Side-chain changes at the interface between a nanobody and a histone acetyltransferase

The target was a histone acetyltransferase, or possibly one domain of it, with the sequence: MKVNIADLHPTQLYLSEKKLQDIQMLYQSAETNQVDPISILAFGDCLLITDGHHRAYQALLAGRDTISAEWDRDGGDELYHLYAQACEERKIYSVFDLEDRILAQDGYEAKWYNWCDGFNQAATLLLKR

The starting nanobody, numbered sequentially rather than by an antibody scheme, was: QVQLVESGGGLVQAGGSLRLSCAASGLTFRYSPLGWFRQAPGKEREFVAAIRPTGRTDYADSVKGRFTISRDNSKNTQYLQMNSLKPEDTAVYYCAAKPYGVISSADSVDYWGQGTQVTVSS

Predicted starting complex, target first:
């Protein structure tokens, strides 16, 4: 199905410049295959991105209003909500708000991967799972 | 530092079976989506299978009914059972992970293993 990019809410604090370049090259090729649909989860009035932040951002840069999406059928993992809240605490409400958070791959690994590892451990204590 | 180490690759005749394993360290395994991708010579890396923290699985159409992904959270290990192998399954198979969310394509993946060769002879 197609969704409005403006309705998408990130669950990720950073984007990798390398991943964006890879997707840009895929969009610019003469191939007939479409880019894979992103994965989304309904949460109140928001559509949380559970996978495909880089695809959504490239669609926004390409001037598209919509993107192909599929529902995350696994249902509500409370961890997605905590990541969405972490984005909101940093004033990240939409895909556009990621424009100042694009990192070279080594910075992405140092900041985003390490942040996620610490956040997941803290979330384990909070959720008592 | 996250590490993913694959094992179980090798040479097998068409119609045979192999089981791949991937041991993970340095991530909170029970929250991590996991998957397998493969890359044949001259081709792009392609999705094979993914398993979510909840146990839900997704498969590429080309492997449905033949391959089974599973996870053992007590051993921080995921597995790919490959049955009814075909020469077209010949590729380097990569273990894949991310800290949370869903793996649906190669750009989803945050951590890659080194790869293990699977060769299916006709």
């Amino acid at each position: 199905m197609k969704v409005n990019i403006a309705d998408l809410h990130p669950t990720q604090l950073y984007l990798s410049e390398k991943k964006l370049q890879d997707i840009q090259m895929l969009y610019q090729s003469a191939e007939t295959n479409q880019v894979d649909p992103i994965s989304i989860l309904a949460f109140g009035d928001c559509l949380l991105i559970t996978d495909g932040h880089h695809r959504a951002y490239q669609a926004l840069l390409a001037g598209r209003d919509t993107i192909s999406a599929e529902w995350d059928r696994d249902g509500g993992d409370e961890l997605y909500h905590l990541y969405a809240q972490a984005c909101e605490e940093r004033k990240i409400y939409s895909v556009f708000d990621l424009e100042d958070r694009i990192l070279a791959q080594d910075g992405y690994e140092a900041k985003w991967y390490n942040w996620c590892d610490g956040f997941n451990q803290a979330a384990t204590l909070l959720l008592k799972r | 530092q996250v590490q993913l180490v694959e094992s179980g690759g090798g040479l097998v005749q068409a119609g045979g079976s192999l089981r791949l394993s991937c041991a993970a360290s340095g991530l909170t395994f029970r929250y991590s989506p996991l998957g397998w991708f493969r890359q044949a010579p001259g081709k792009e890396r392609e999705f094979v299978a993914a398993i979510r923290p909840t146990g839900r699985t997704d498969y590429a159409d080309s492997v449905k009914g033949r391959f089974t992904i599973s996870r053992d959270n007590s051993k921080n290990t995921q597995y790919l059972q490959m049955n009814s192998l075909k020469p077209e399954d010949t590729a380097v198979y990569y273990c894949a992970a991310k800290p949370y969310g869903v793996i649906s394509s190669a750009d989803s993946v945050d951590y890659w293993g080194q790869g293990t060769q699977v060769t299916v002879s006709s």

All structures and changes in binding described here were computed, and none was measured in the laboratory.

The first mutation, D110N in CDR3, yielded a variant predicted to grip the target far less firmly than the starting design, which remained the current lead. The aspartate had formed a salt bridge with target K19 and hydrogen bonds with target Y108 and Y113. The variant could not be placed reliably on the target. Since asparagine is similar in size but neutral, the negative charge probably mattered.

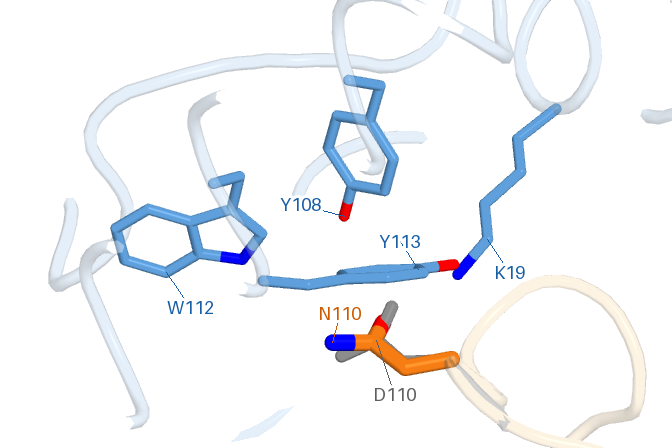
D110N is overlaid on the earlier pose beside target K19, Y108, W112 and Y113, with the old side chain gray, the new one orange and target residues blue. Only one of the repeated predictions is pictured each time, with dashes for its possible hydrogen bonds; the description keeps to bonds found in a majority of the models.

R56Y, in CDR2, was expected to leave binding about as it was, and was not kept. The arginine had rested against target R73 and D74, bringing two positive charges close together. Tyrosine removed that pairing but touched only D74, so any relief from repulsion may have been offset by lost contact.

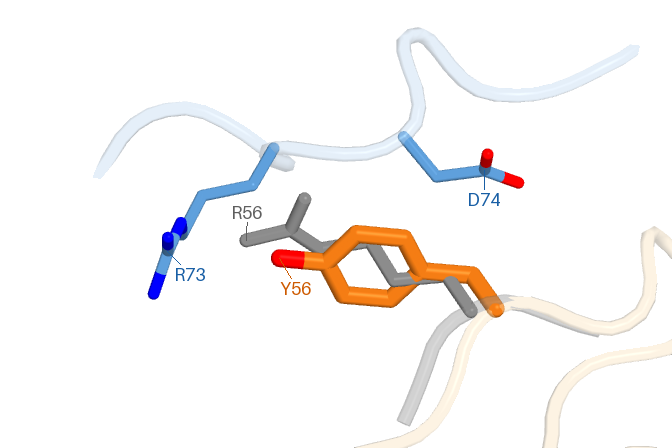
R56Y is shown with target R73 and D74.

For Y31W in CDR1 together with R52L in CDR2, predicted binding persisted essentially unchanged, and neither mutation was retained. The binder's Y31 had lain against target L79 and T124. Tryptophan kept L79, extended to N120 and L127, and hydrogen-bonded to T124 and the N120 backbone. Leucine gave up the arginine's salt bridge with target D72 and leaned on D74 instead. The separate effects could not be resolved.

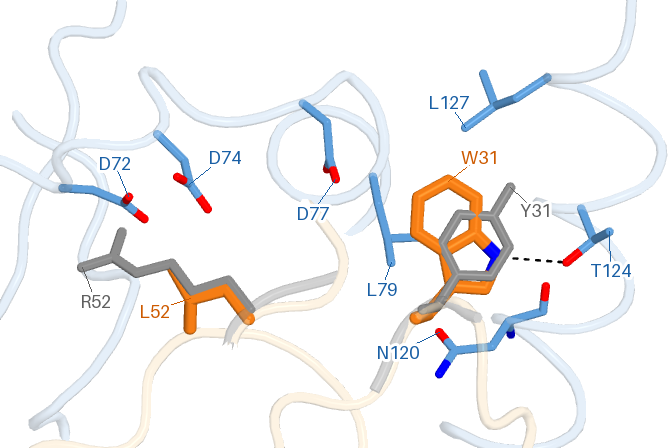
Y31W and R52L are shown among target D72, D74, D77, L79, N120, T124 and L127.

When Y100D was introduced into CDR3, predicted binding declined sharply. The tyrosine had nestled among target T11, Y80, Y83 and W112, hydrogen-bonding to both the side chain and backbone of T11. No dependable pose emerged with aspartate. A short, charged side chain would probably leave this largely aromatic pocket unfilled and be costly to remove from water.

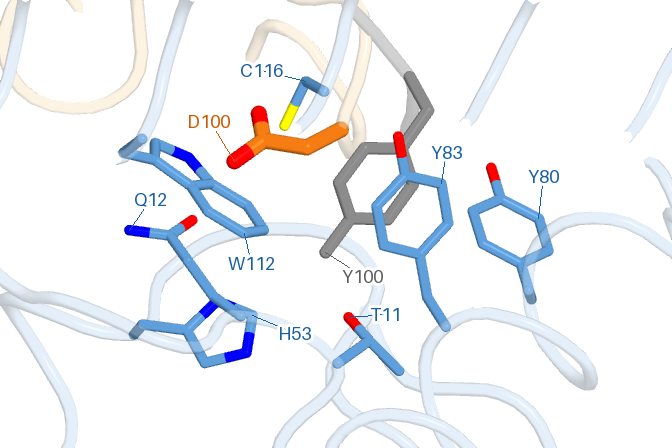
Y100D is overlaid on the earlier pose near target T11, Y80, Y83 and W112.

With R52S, predicted binding improved, and this variant became the current lead. Serine exchanged the salt bridge to target D72 for a hydrogen bond to D74. Elsewhere, binder Y31 gained contact with target N120 and binder R56 bonded to the target R73 backbone, while binder S104 lost its backbone bond to target D51. A small polar residue may have let CDR2 settle more favorably than arginine did.

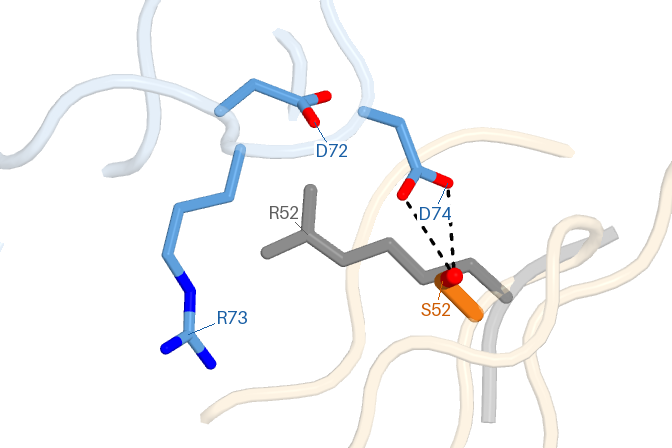
R52S is shown with target D72, R73 and D74.

By the model's reckoning, the G26K variant was about as good a binder as the current lead, and it was not adopted. Glycine and lysine at this CDR1 position both only grazed target D117. The added charge formed no salt bridge, apparently because the position lay at the margin of the interface.

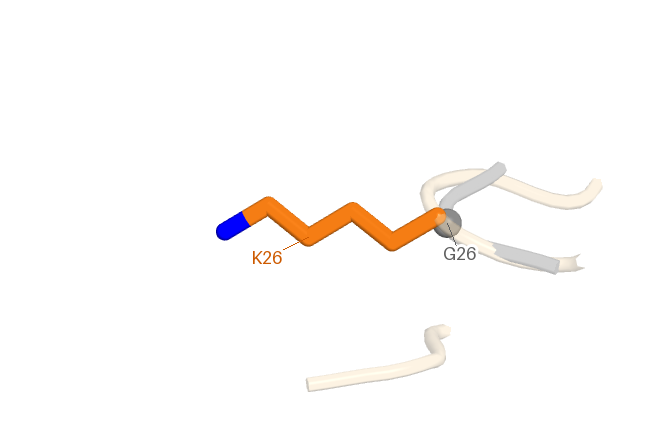
G26K is shown with no target residue close enough to be drawn.

P99Y, in CDR3, gave a binder predicted to hold the target more firmly, and it replaced the current lead. Proline had touched target C116 and bonded through its backbone to N120. Tyrosine preserved these interactions, spread onto target Y113 and D117, and hydrogen-bonded to the Y113 backbone. Binder Y31 also reached target A123, and binder K98 bonded to the target T50 backbone. The ring probably helped by covering helix surface that proline could not reach.

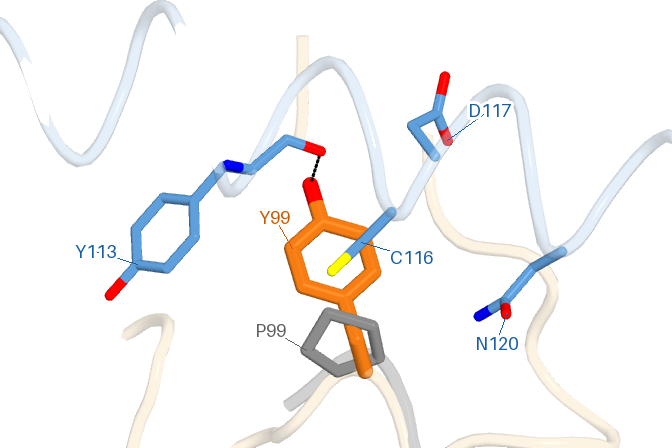
P99Y is shown against target Y113, C116, D117 and N120.

S108N was expected to weaken binding greatly. This CDR3 serine had hydrogen-bonded to both target D51 and R55, whereas asparagine engaged only D51. Binder S104 also lost its bond to R55, binder K98 its bond to the target T50 backbone, and binder T54 its packing against target D74. The larger amide seemed to upset a closely fitted polar network.

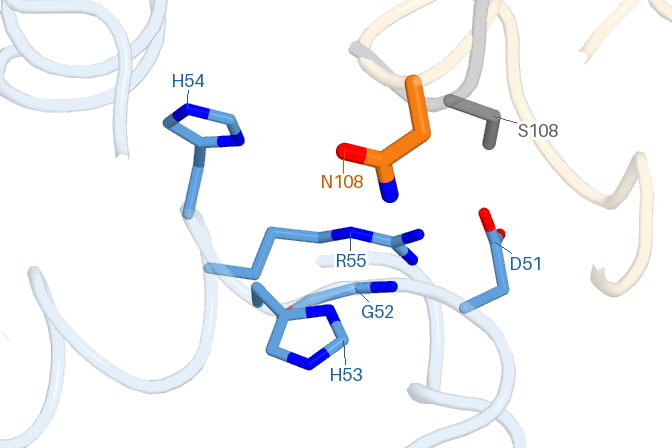
S108N is shown with target D51, G52, H53, H54 and R55.

For the nearby S105R, modelled binding also deteriorated severely relative to the current lead. Serine had simply rested against target D36. Arginine made a salt bridge with that residue but also pressed against the positively charged target R55, and binder Y31 lost a bond to the target T124 backbone. Repulsion and crowding near R55 plausibly outweighed the new ion pair.

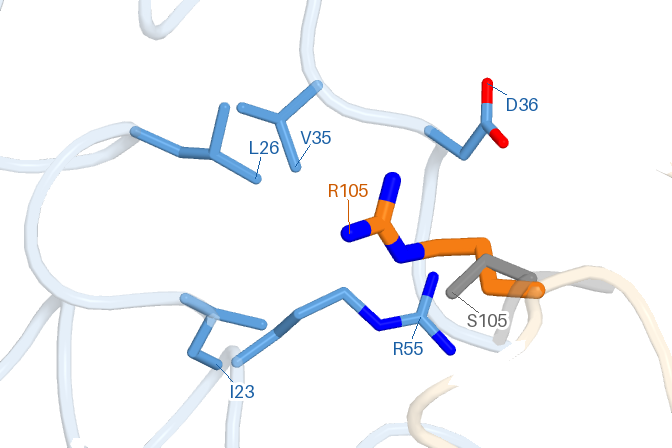
S105R is shown with target I23, L26, V35, D36 and R55.

When G101N was introduced into CDR3, computed binding fell steeply. In the current lead, glycine only brushed target T50 and Y80. Asparagine lay against both and hydrogen-bonded to target T11 and the T50 backbone, and binder S104 regained its backbone bond to target D51. However, binder V102 lost contact with target S39, and binder Y31 lost interactions with target A123 and T124. The loop may have needed glycine's small size or backbone freedom more than extra bonds.

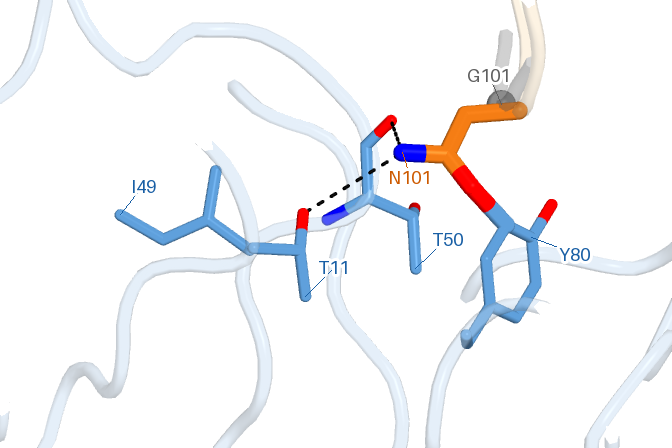
G101N is shown with target T11, I49, T50 and Y80.

The prediction for V109E, also in CDR3, was a large loss of binding. Valine had hydrogen-bonded through its backbone to target K19, and the variant had no reliable bound arrangement. Glutamate could in principle make the same bond, so that contact did not explain the result. A charge may have been poorly tolerated near target W112 and Y113.

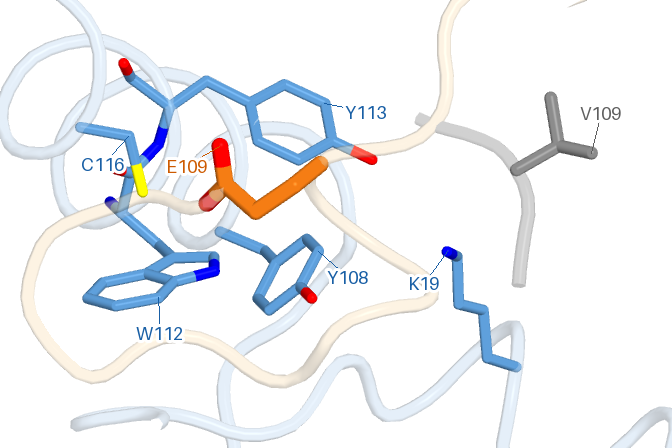
V109E is overlaid on the earlier pose near target K19, Y108, W112, Y113 and C116.

According to the model, the D110R variant was a much weaker binder than the current lead. The aspartate had paired with target K19 while touching and hydrogen-bonding to Y113. With arginine, the complex could not be modelled with any certainty. Reversing the charge would replace attraction to K19 with repulsion, consistent with the earlier asparagine result.

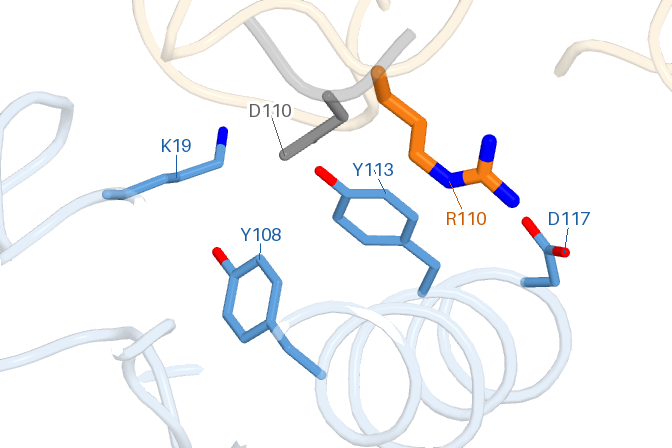
D110R is shown with target K19, Y108, Y113 and D117.

D110W likewise produced a binder predicted to grip far less firmly, again without a trustworthy pose. Tryptophan offered a broad ring near target Y113 but no charge to pair with K19. The amide, basic and aromatic replacements had all removed the carboxylate, making its loss the simplest shared explanation.

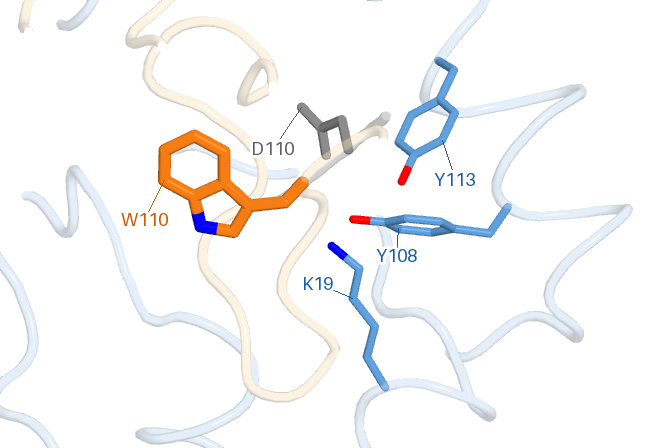
D110W is overlaid on the earlier pose beside target K19, Y108 and Y113.

Y31R was expected to weaken binding. In the current lead, this CDR1 tyrosine covered target L79, N120, A123 and T124 and bonded to the T124 backbone. Arginine formed a salt bridge with target D77 and a hydrogen bond with T124, but gave up the ring's packing. This partly nonpolar patch appeared to favor aromatic coverage over an ion pair.

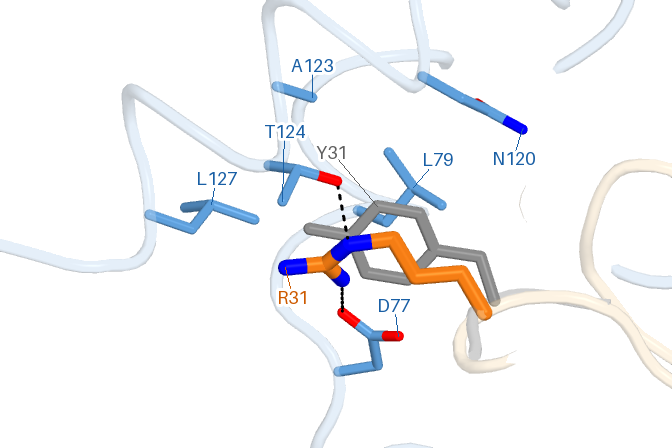
Y31R is shown with target D77, L79, N120, A123, T124 and L127.

For D107E in CDR3, predicted binding deteriorated relative to the current lead. Glutamate preserved the aspartate's salt bridge with target R55, its contact with I23 and its backbone bond to K19. It no longer lay against R55, but added contact with target K19 and H54, including a hydrogen bond to the latter. These contacts did not readily explain the decline, although the longer side chain may have fitted less comfortably.

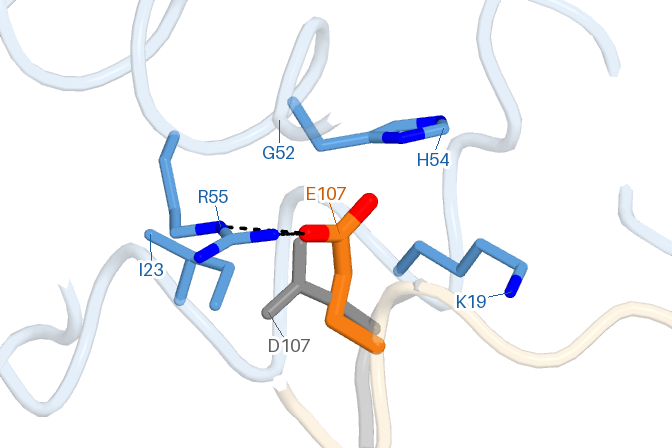
D107E is shown with target K19, I23, G52, H54 and R55.

When Y31F and R56Y were introduced together, predicted binding improved, and the double variant became the current lead. In CDR1, phenylalanine kept the contacts with target L79, N120, A123 and T124, losing only the hydrogen bond to the T124 backbone. In CDR2, tyrosine lay against target R73 and D74 without arginine's like-charge pairing. R56Y alone had made little difference, but in an earlier background, so the gain could not be assigned to either mutation.

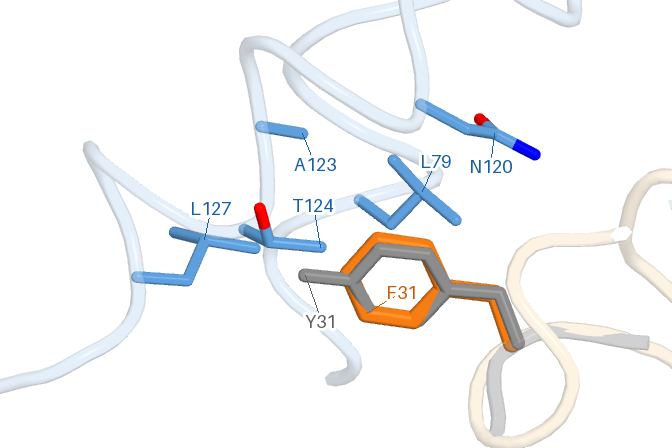
Y31F is shown against target L79, N120, A123, T124 and L127.

With Y100L, predicted binding deteriorated heavily, and the current lead was retained. Leucine touched target L79, Y80 and Y83, but lost the tyrosine's contact with W112 and its hydrogen bonds to T11. Despite some gains elsewhere, binder T57, K98 and V102 lost interactions with target R73, T50 and S39, respectively, and binder D107 approached the like charge of target D22. Taken with Y100D, this suggested that the pocket needed tyrosine's reach, ring or hydroxyl, and that hydrophobicity alone was insufficient.

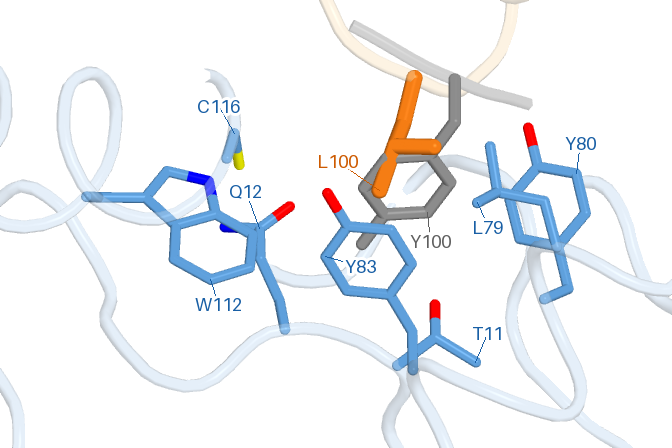
Y100L is shown with target T11, Q12, L79, Y80, Y83, W112 and C116.

The best design overall carried Y31F, R52S, R56Y and P99Y. It had a confidently modelled interface and was predicted to bind far better than the starting nanobody. Its sequence was: QVQLVESGGGLVQAGGSLRLSCAASGLTFRFSPLGWFRQAPGKEREFVAAISPTGYTDYADSVKGRFTISRDNSKNTQYLQMNSLKPEDTAVYYCAAKYYGVISSADSVDYWGQGTQVTVSS

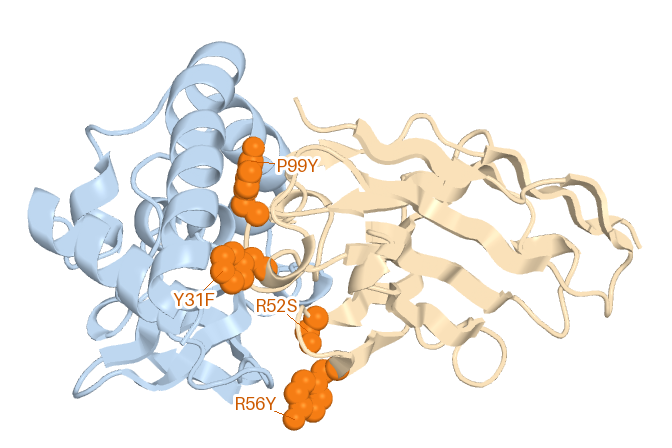
The final complex is shown with the target pale blue, the binder pale orange and the side chains that differ from the start as orange spheres.

Taken together, the predictions favored a binder anchored through CDR3. Binder Y100 filled the pocket formed by target T11, Y80, Y83 and W112, and binder D110 supplied a negative charge for target K19. Around target D51 and R55, the preference was for short side chains, namely serine at binder positions 105 and 108 and aspartate at 107, with S104 and K98 completing the polar network. Glycine at binder position 101 and valine at 109 were also best left in place.

Beyond this core, the predictions favored aromatic coverage of the target's helical surface, with tyrosine at binder position 99 against Y113, C116 and D117, and a ring at position 31 against L79, N120, A123 and T124. In CDR2, they favored a small hydrogen-bonding residue at position 52 facing target D74, and accepted tyrosine at 56 beside target R73. They argued against removing the charge at binder position 110, replacing the tyrosine at 100, adding charge at 31 or 109, and placing bulk or positive charge near target R55. New hydrogen bonds or salt bridges did not improve predicted binding when they came at the expense of the existing fit.